# Minibinder design against the endodeoxyribonuclease RuvC

The target is crossover junction endodeoxyribonuclease RuvC from unclassified Elusimicrobiota.

Target sequence: MIVLGIDPGLARCGWAVIEQNARKDNKIIDFGCIETKATTELPQRLTALYSTLEEIINKYKPHVVSLEKQYLFMNNKSVLATSQARGVIVLVAARNNLPIREYNPKLVKMSVTGYGAADKQQIQRMVKILLKLKEIPTPDDIADAMAVGLCHLNSASLNLKL

Starting binder sequence: MSEKQRKKIVSILMSLGKTEEEAKEFLEQMQEEFPDEEILQMLEHRYKRASEESKNAIRQLIKIYRERIKEKKQ

Folding the sequences together gives this model.
Amino acid sequence: MIVLGIDPGLARCGWAVIEQNARKDNKIIDFGCIETKATTELPQRLTALYSTLEEIINKYKPHVVSLEKQYLFMNNKSVLATSQARGVIVLVAARNNLPIREYNPKLVKMSVTGYGAADKQQIQRMVKILLKLKEIPTPDDIADAMAVGLCHLNSASLNLKL
Amino acid sequence: MSEKQRKKIVSILMSLGKTEEEAKEFLEQMQEEFPDEEILQMLEHRYKRASEESKNAIRQLIKIYRERIKEKKQ
Repeated sequence: MIVLGIDPGLARCGWAVIEQNARKDNKIIDFGCIETKATTELPQRLTALYSTLEEIINKYKPHVVSLEKQYLFMNNKSVLATSQARGVIVLVAARNNLPIREYNPKLVKMSVTGYGAADKQQIQRMVKILLKLKEIPTPDDIADAMAVGLCHLNSASLNLKL
Repeated sequence: MSEKQRKKIVSILMSLGKTEEEAKEFLEQMQEEFPDEEILQMLEHRYKRASEESKNAIRQLIKIYRERIKEKKQ
């Protein structure tokens, strides 16, 4: 099973490709962050996001896209950009016949750390351990993508690979 | 951590499916990254959702970490 975990964003979109083997061990295959500048026109930013995600999908052939659920908050310009990025992600998944699974933020935290109120550093440290990383990746969006990818793989009911 | 505690934790992790080397590495990394209190908290939450097969192993880990925390307060 190969999951593409994504942390949506227009300026920064974190992604992680994780493979689960028959022993339910998770292996990081590749990861990164798609960056676009605010000074670049919106159509070009969305095109870059789409094209890069399609390249990732074609290279790694994931079986599913995993996302964190989005909740609306008032007076937040980042919500608009995140929604635009999510639209591109849904489109590229649809064009490639990939199912999308969405997970609420508390469930993502619980699946990685066992603790729904875990802070960002606790999640990053646990992601590092679970994926056997040499260091916590930067920017933070990458670890967030890893966490939501792990959440999908762990949702096969309490895979306790401690 | 005492050698007795370490060997017991490694044995429990092996019962959950890890090889001995995987269990030793996992324990080392967890001890490096988290204080005992945070490890206990994570174990207690995992216990609530554990399969019956895993519950006994997690209960044993919880007992060990409770003892470790109690020892530090003395």

Every structure and outcome described here is computed, and none comes from a binding experiment.

## Binder helix 3 and the target's C-terminal region

Round 1 makes the substitution Met42Phe in helix 3 of the starting binder, where the methionine rests against target Thr113. Predicted affinity increases, and this variant becomes the reference, the design against which further changes are judged.

Phe42 keeps the Thr113 contact and also reaches target Met126, Leu130 and Leu162, so the broad ring probably fills a hydrophobic hollow more completely. Elsewhere, binder His45 gains contact with target Met110, while binder Glu22 loses its salt bridge to target Arg23.

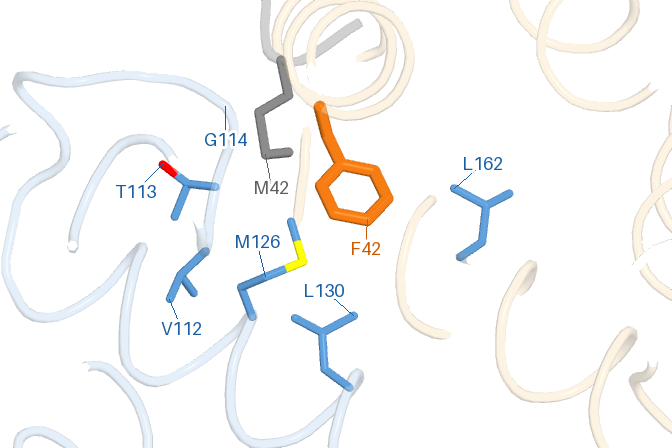
Met42Phe beside target Thr113, Met126, Leu130 and Leu162, with the old side chain in gray, the new one in orange and target residues in blue. Each close-up shows one of several predicted models, with close polar atoms joined by dashes; the text goes by what most predictions agree on, which may be fewer bonds.

Round 2 combines Leu43Ile and Arg46Gln in helix 3 with Leu61Gly in helix 4. Leu43 lies against target Leu162, which Leu61 only grazes. Arg46 leans on target Leu160 and Leu162 and hydrogen-bonds to the backbone of target Lys161. Computed binding goes down sharply, and the reference stays.

The variant has no reliable placement on the target. Glutamine may be too short to replace arginine, and glycine may weaken helix 4, but the individual effects cannot be separated.

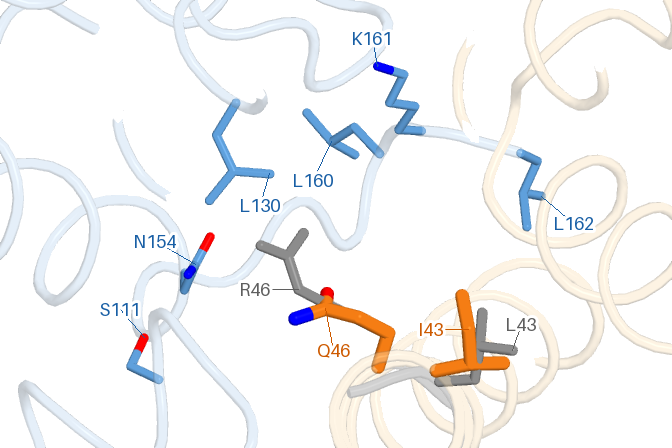
Arg46Gln and Leu43Ile near target Leu160, Lys161 and Leu162.

## Along binder helices 2 and 3

Round 3 tests Glu33His in helix 2. The glutamate lies against target Arg125 and Ile129 and forms a salt bridge with that arginine. The substitution is predicted to diminish binding greatly and is dropped.

No dependable binding arrangement emerges. Histidine gives up the negative charge, and its compact ring may be unable to make other contacts in compensation.

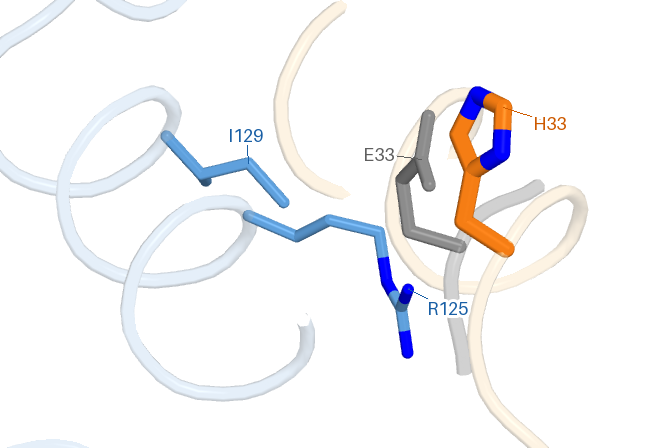
Glu33His near target Arg125 and Ile129, with the variant laid onto the earlier design's pose.

In round 4 the substitution is His45Asn, at a helix 3 position whose ring touches target Met110 and Gly114. The variant underperforms in silico, so His45 remains.

The binder shifts on the target. Asn45 meets target Tyr115 instead, binder Phe42 loses target Leu130 and Leu162, and binder Glu22 trades its salt bridge with target Lys132 for one with Arg23. The histidine ring may help seat helix 3 so that Phe42 can reach into its hollow.

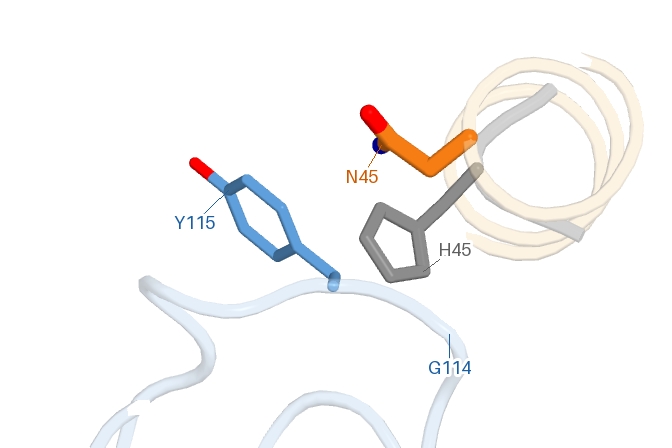
His45Asn near target Gly114 and Tyr115, with the old binder laid onto the new pose.

Round 5 brings together Phe26Asn, Leu43Lys and His45Gln. In the reference, Phe26 of helix 2 touches target Ile129, Leu43 touches target Leu162, and His45 touches target Met110 and Gly114. Predicted affinity decreases steeply, and all three are discarded.

The binder cannot be positioned with any certainty. Putting polar side chains against hydrophobic target residues is a plausible cause, though no single substitution can be blamed.

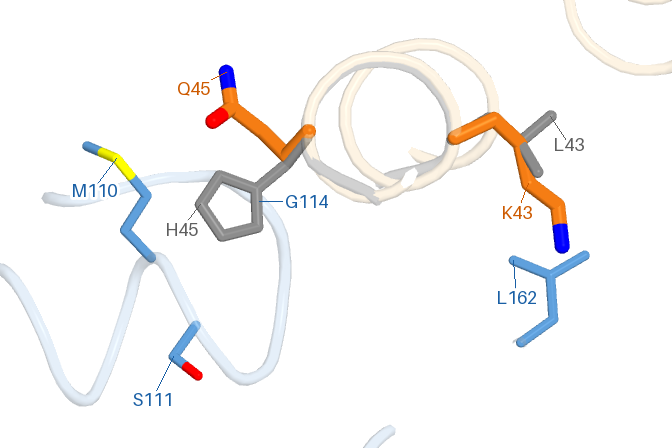
His45Gln and Leu43Lys near target Met110, Gly114 and Leu162, with the variant laid onto the earlier design's pose.

Round 6 examines Glu38Gly near the start of helix 3, where the glutamate hydrogen-bonds to target Gln122. This change is expected to hurt binding and is not kept.

Gly38 makes no lasting target contact, and binder Arg46 also loses its hydrogen bond to the target Lys161 backbone. Beyond removing a side chain, glycine makes the backbone more flexible, which may loosen the helix.

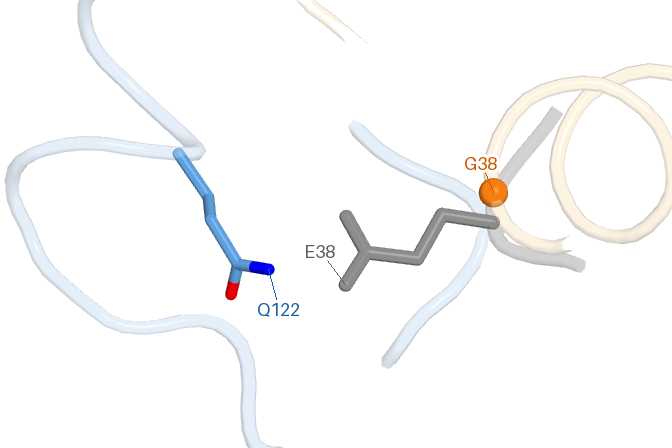
Glu38Gly beside target Gln122.

Round 7 applies Arg46Ser alone, replacing the side chain that runs along target Leu160 and Leu162 and bonds to the target Lys161 backbone. The variant underperforms badly in silico, and Arg46 stays.

No credible complex is found. Arginine offers a long aliphatic stem for packing and a tip that donates hydrogen bonds, and serine is probably too short for either job. A similar loss of reach could have contributed in round 2.

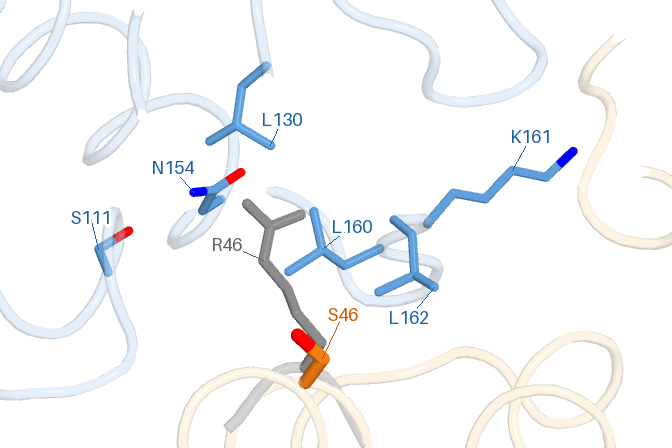
Arg46Ser near target Leu160, Lys161 and Leu162, with the variant laid onto the earlier design's pose.

Round 8 introduces Phe42Val, where the ring sits among target Thr113, Met126, Leu130 and Leu162. Computed binding goes down by a wide margin, so the reference keeps Phe42.

The binder's placement becomes uncertain. Hydrophobic character alone appears insufficient: the predictions rank phenylalanine above methionine and valine far below phenylalanine, as expected if the side chain must be long and bulky enough to fill the hollow.

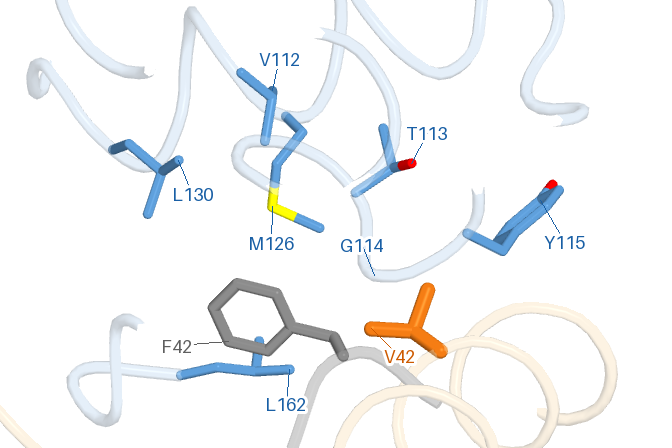
Phe42Val among target Thr113, Met126, Leu130 and Leu162.

Round 9 tries Glu33Asp, shortening by one carbon the residue that touches target Ile129 and pairs with target Arg125. Predicted affinity decreases sharply, and the substitution is set aside.

Asp33 still touches target Arg125, but both the salt bridge and the Ile129 contact disappear. Since the charge is unchanged, reach is the likely problem, and it may also have limited histidine.

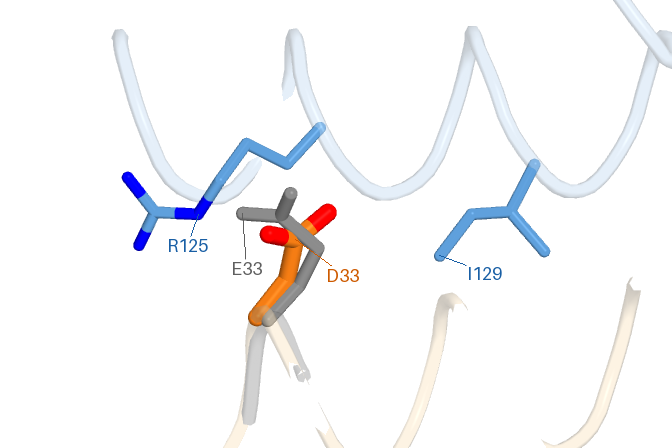
Glu33Asp beside target Arg125 and Ile129.

## The turn into binder helix 4

Round 10 concerns Ser54Glu in helix 4, where the serine only brushes target Leu160 and Lys161. The change is predicted to diminish binding, leaving the reference as it is.

Glu54 does form a salt bridge with target Lys161, so the contacts do not explain the result. An added ion pair is no guarantee of a better design.

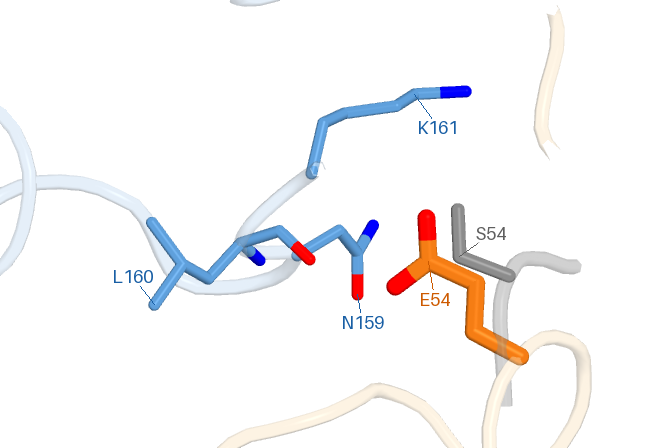
Ser54Glu near target Asn159, Leu160 and Lys161.

Round 11 groups Glu33Asp, Arg49His and Ser51Pro. Glu33 contacts target Arg125 and Ile129. Arg49, in helix 3, hydrogen-bonds to the backbones of target Asn154 and Ser155 and lies against Ser155 and Leu160. Ser51, in the following loop, touches target Asn159. The combination is expected to hurt binding severely, and none of it is carried forward.

No trustworthy pose results. Glu33Asp caused a large predicted loss by itself, so this round says little about the other two substitutions.

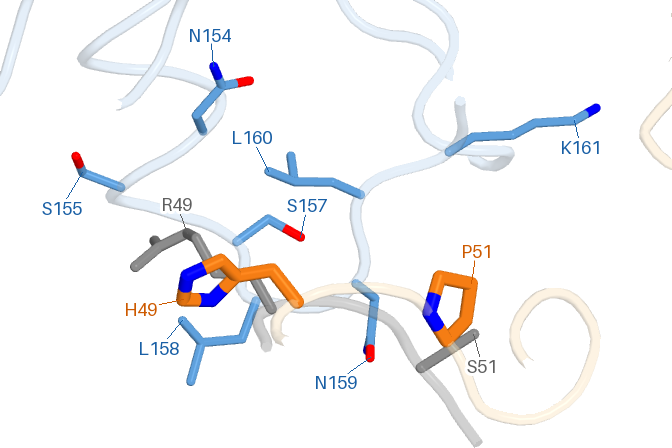
Arg49His and Ser51Pro near target Asn154, Ser155, Asn159 and Leu160.

## Binder helix 2 against target Arg125, Lys128 and Ile129

Round 12 makes the substitution Glu33Tyr, again replacing the glutamate that touches target Ile129 and forms a salt bridge with target Arg125. The variant outperforms the reference in silico and takes its place.

Tyr33 lies against target Arg125, Lys128 and Ile129, hydrogen-bonds to Lys128, and bonds to Arg125 through its own backbone. Binder Gln29 also gains a hydrogen bond to target Lys128. A negative charge therefore seems dispensable. Glutamate and tyrosine both extend farther than aspartate, and tyrosine offers more length and surface than histidine, which may be what this site rewards.

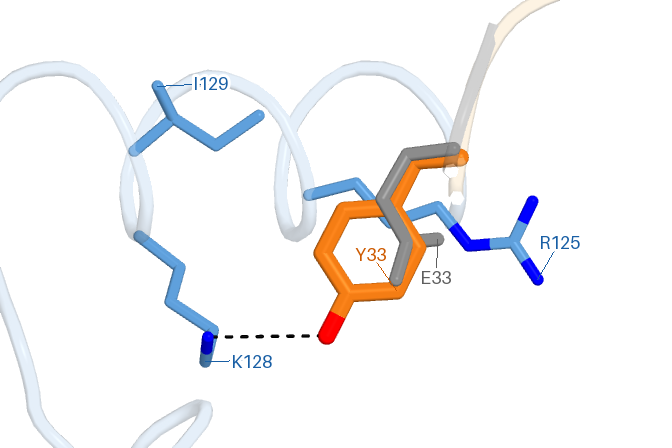
Glu33Tyr beside target Arg125, Lys128 and Ile129.

Round 13 tests Gln29Val, one helical turn away. The glutamine hydrogen-bonds to target Lys128 and rests on target Ile129. Computed binding goes down drastically, and Gln29 is retained.

The variant has no convincing position on the target. Valine's short side chain cannot hydrogen-bond, and its branching near the backbone suits a helix less well; either could matter.

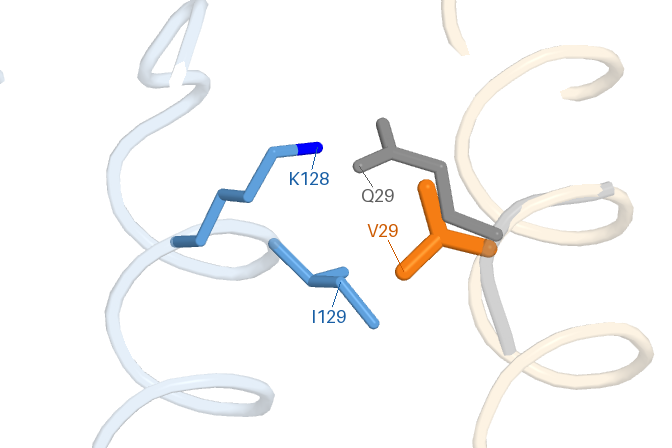
Gln29Val near target Lys128 and Ile129, with the variant laid onto the earlier design's pose.

## The flanks of binder helix 3

In round 14 the substitution is Gln41Lys, at a position that only skims target Gly114 and Tyr115. It is predicted to boost binding and joins the reference.

Lys41 settles against target Tyr115, probably because its long aliphatic stem suits the aromatic surface. Binder Ile58 also gains contact with target Leu162, while binder Arg49 loses its hydrogen bond to the target Ser155 backbone.

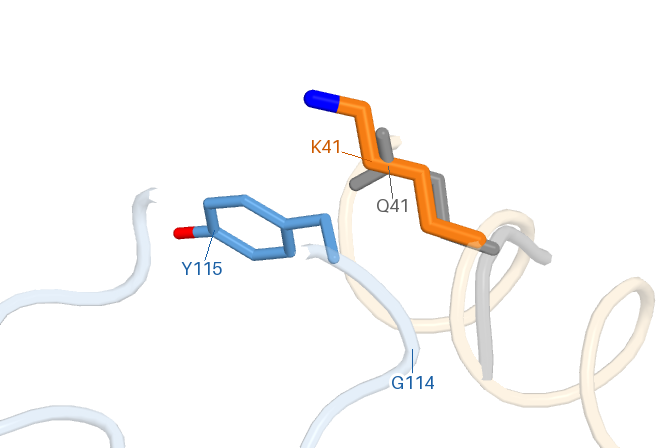
Gln41Lys beside target Gly114 and Tyr115.

Round 15 combines Glu38Pro, Arg49His and Arg59Glu. Glu38 hydrogen-bonds to target Gln122. Arg49 now bonds to the backbones of target Asn154 and Ser157, rests on target Leu160, and shares a backbone-to-backbone hydrogen bond with that leucine. Arg59, in helix 4, has no persistent target contact. Predicted affinity increases, and all three substitutions enter the reference.

Pro38 only grazes target Thr113 and Gln122, and Glu59 makes no regular contact. His49 keeps both interactions with target Leu160 but loses the other bonds. Binder Arg46 gains a hydrogen bond to the target Ser111 backbone, and binder Ile58 leaves target Leu162.

These contacts do not readily explain the gain, and no substitution can take sole credit. The bond to target Gln122 does appear expendable. Proline can stiffen the start of a helix, so the glycine of round 6 may have suffered mainly from its flexibility.

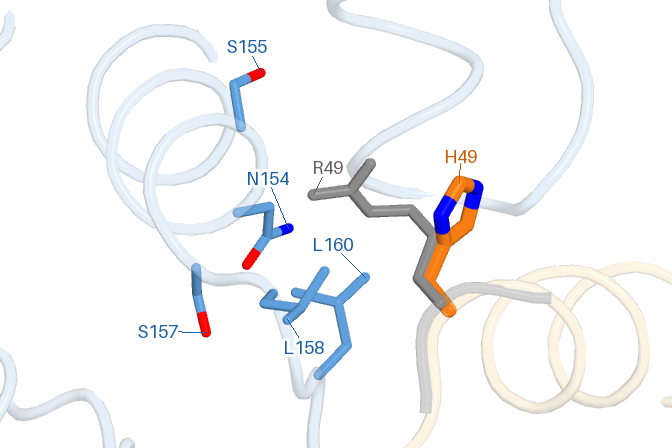
Arg49His near target Asn154, Ser157 and Leu160.

## Binder helix 4

Round 16 applies Ala57Gly to a residue with no consistent target contact. Computed binding is essentially unchanged, and the reference keeps alanine.

Gly57 likewise makes no lasting contact, which probably explains the indifference. Binder Ile58 touches target Leu162 again, without evident benefit.

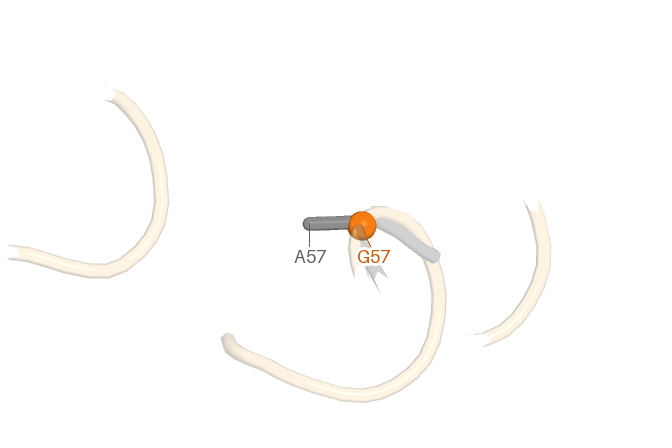
Ala57Gly, with no target residue close enough to be drawn.

Round 17 tries Asn56Glu, where the asparagine also lacks a regular partner on the target. The change is expected neither to help nor to hurt, so Asn56 stays.

Glu56 finds no partner either, and its charge presumably lies too far from the target to matter.

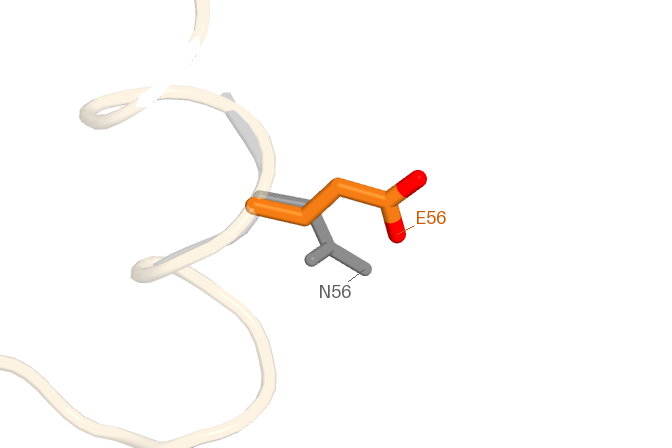
Asn56Glu, with no target residue near enough to be shown.

## The interface as a whole

The best design is the reference from round 15, carrying Glu33Tyr, Glu38Pro, Gln41Lys, Met42Phe, Arg49His and Arg59Glu. It greatly outperforms the starting binder in silico, and its interface is predicted with confidence.

Final binder sequence: MSEKQRKKIVSILMSLGKTEEEAKEFLEQMQEYFPDEPILKFLEHRYKHASEESKNAIEQLIKIYRERIKEKKQ

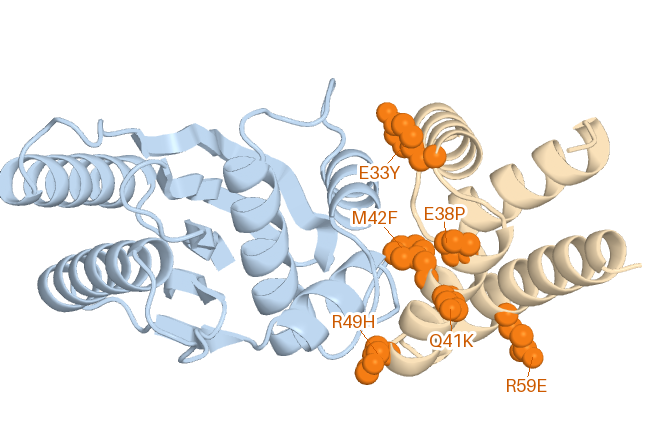
The whole final complex, with the target in pale blue, the binder in pale orange and side chains that differ from the start as orange spheres.

On binder helix 3, the predictions favor a large aromatic side chain at position 42, filling the space among target Thr113, Met126, Leu130 and Leu162. They also favor arginine at 46 to engage the target's C-terminal tail, histidine at 45 against target Met110 and Gly114, and lysine at 41 against target Tyr115. Position 49 accommodates arginine or histidine, with its backbone bonded to target Leu160.

On binder helix 2, they favor long side chains that both pack and hydrogen-bond: tyrosine at 33 and glutamine at 29, facing the target's Arg125, Lys128 and Ile129 patch. Binder Phe26, Met30 and Phe34 add hydrophobic cover over target Ile129, and binder Leu43 does so over target Leu162, although none of these is tested alone.

The predictions argue against shorter replacements at binder positions 29, 33, 42, 45 and 46, against glycine at 38, and against glutamate at 54 despite its salt bridge. Positions 56 and 57 are indifferent to the changes tried. Overall, the predictions favor side chains that reach and cover the target's hydrophobic surface, with hydrogen bonds alongside, over charge pairing alone.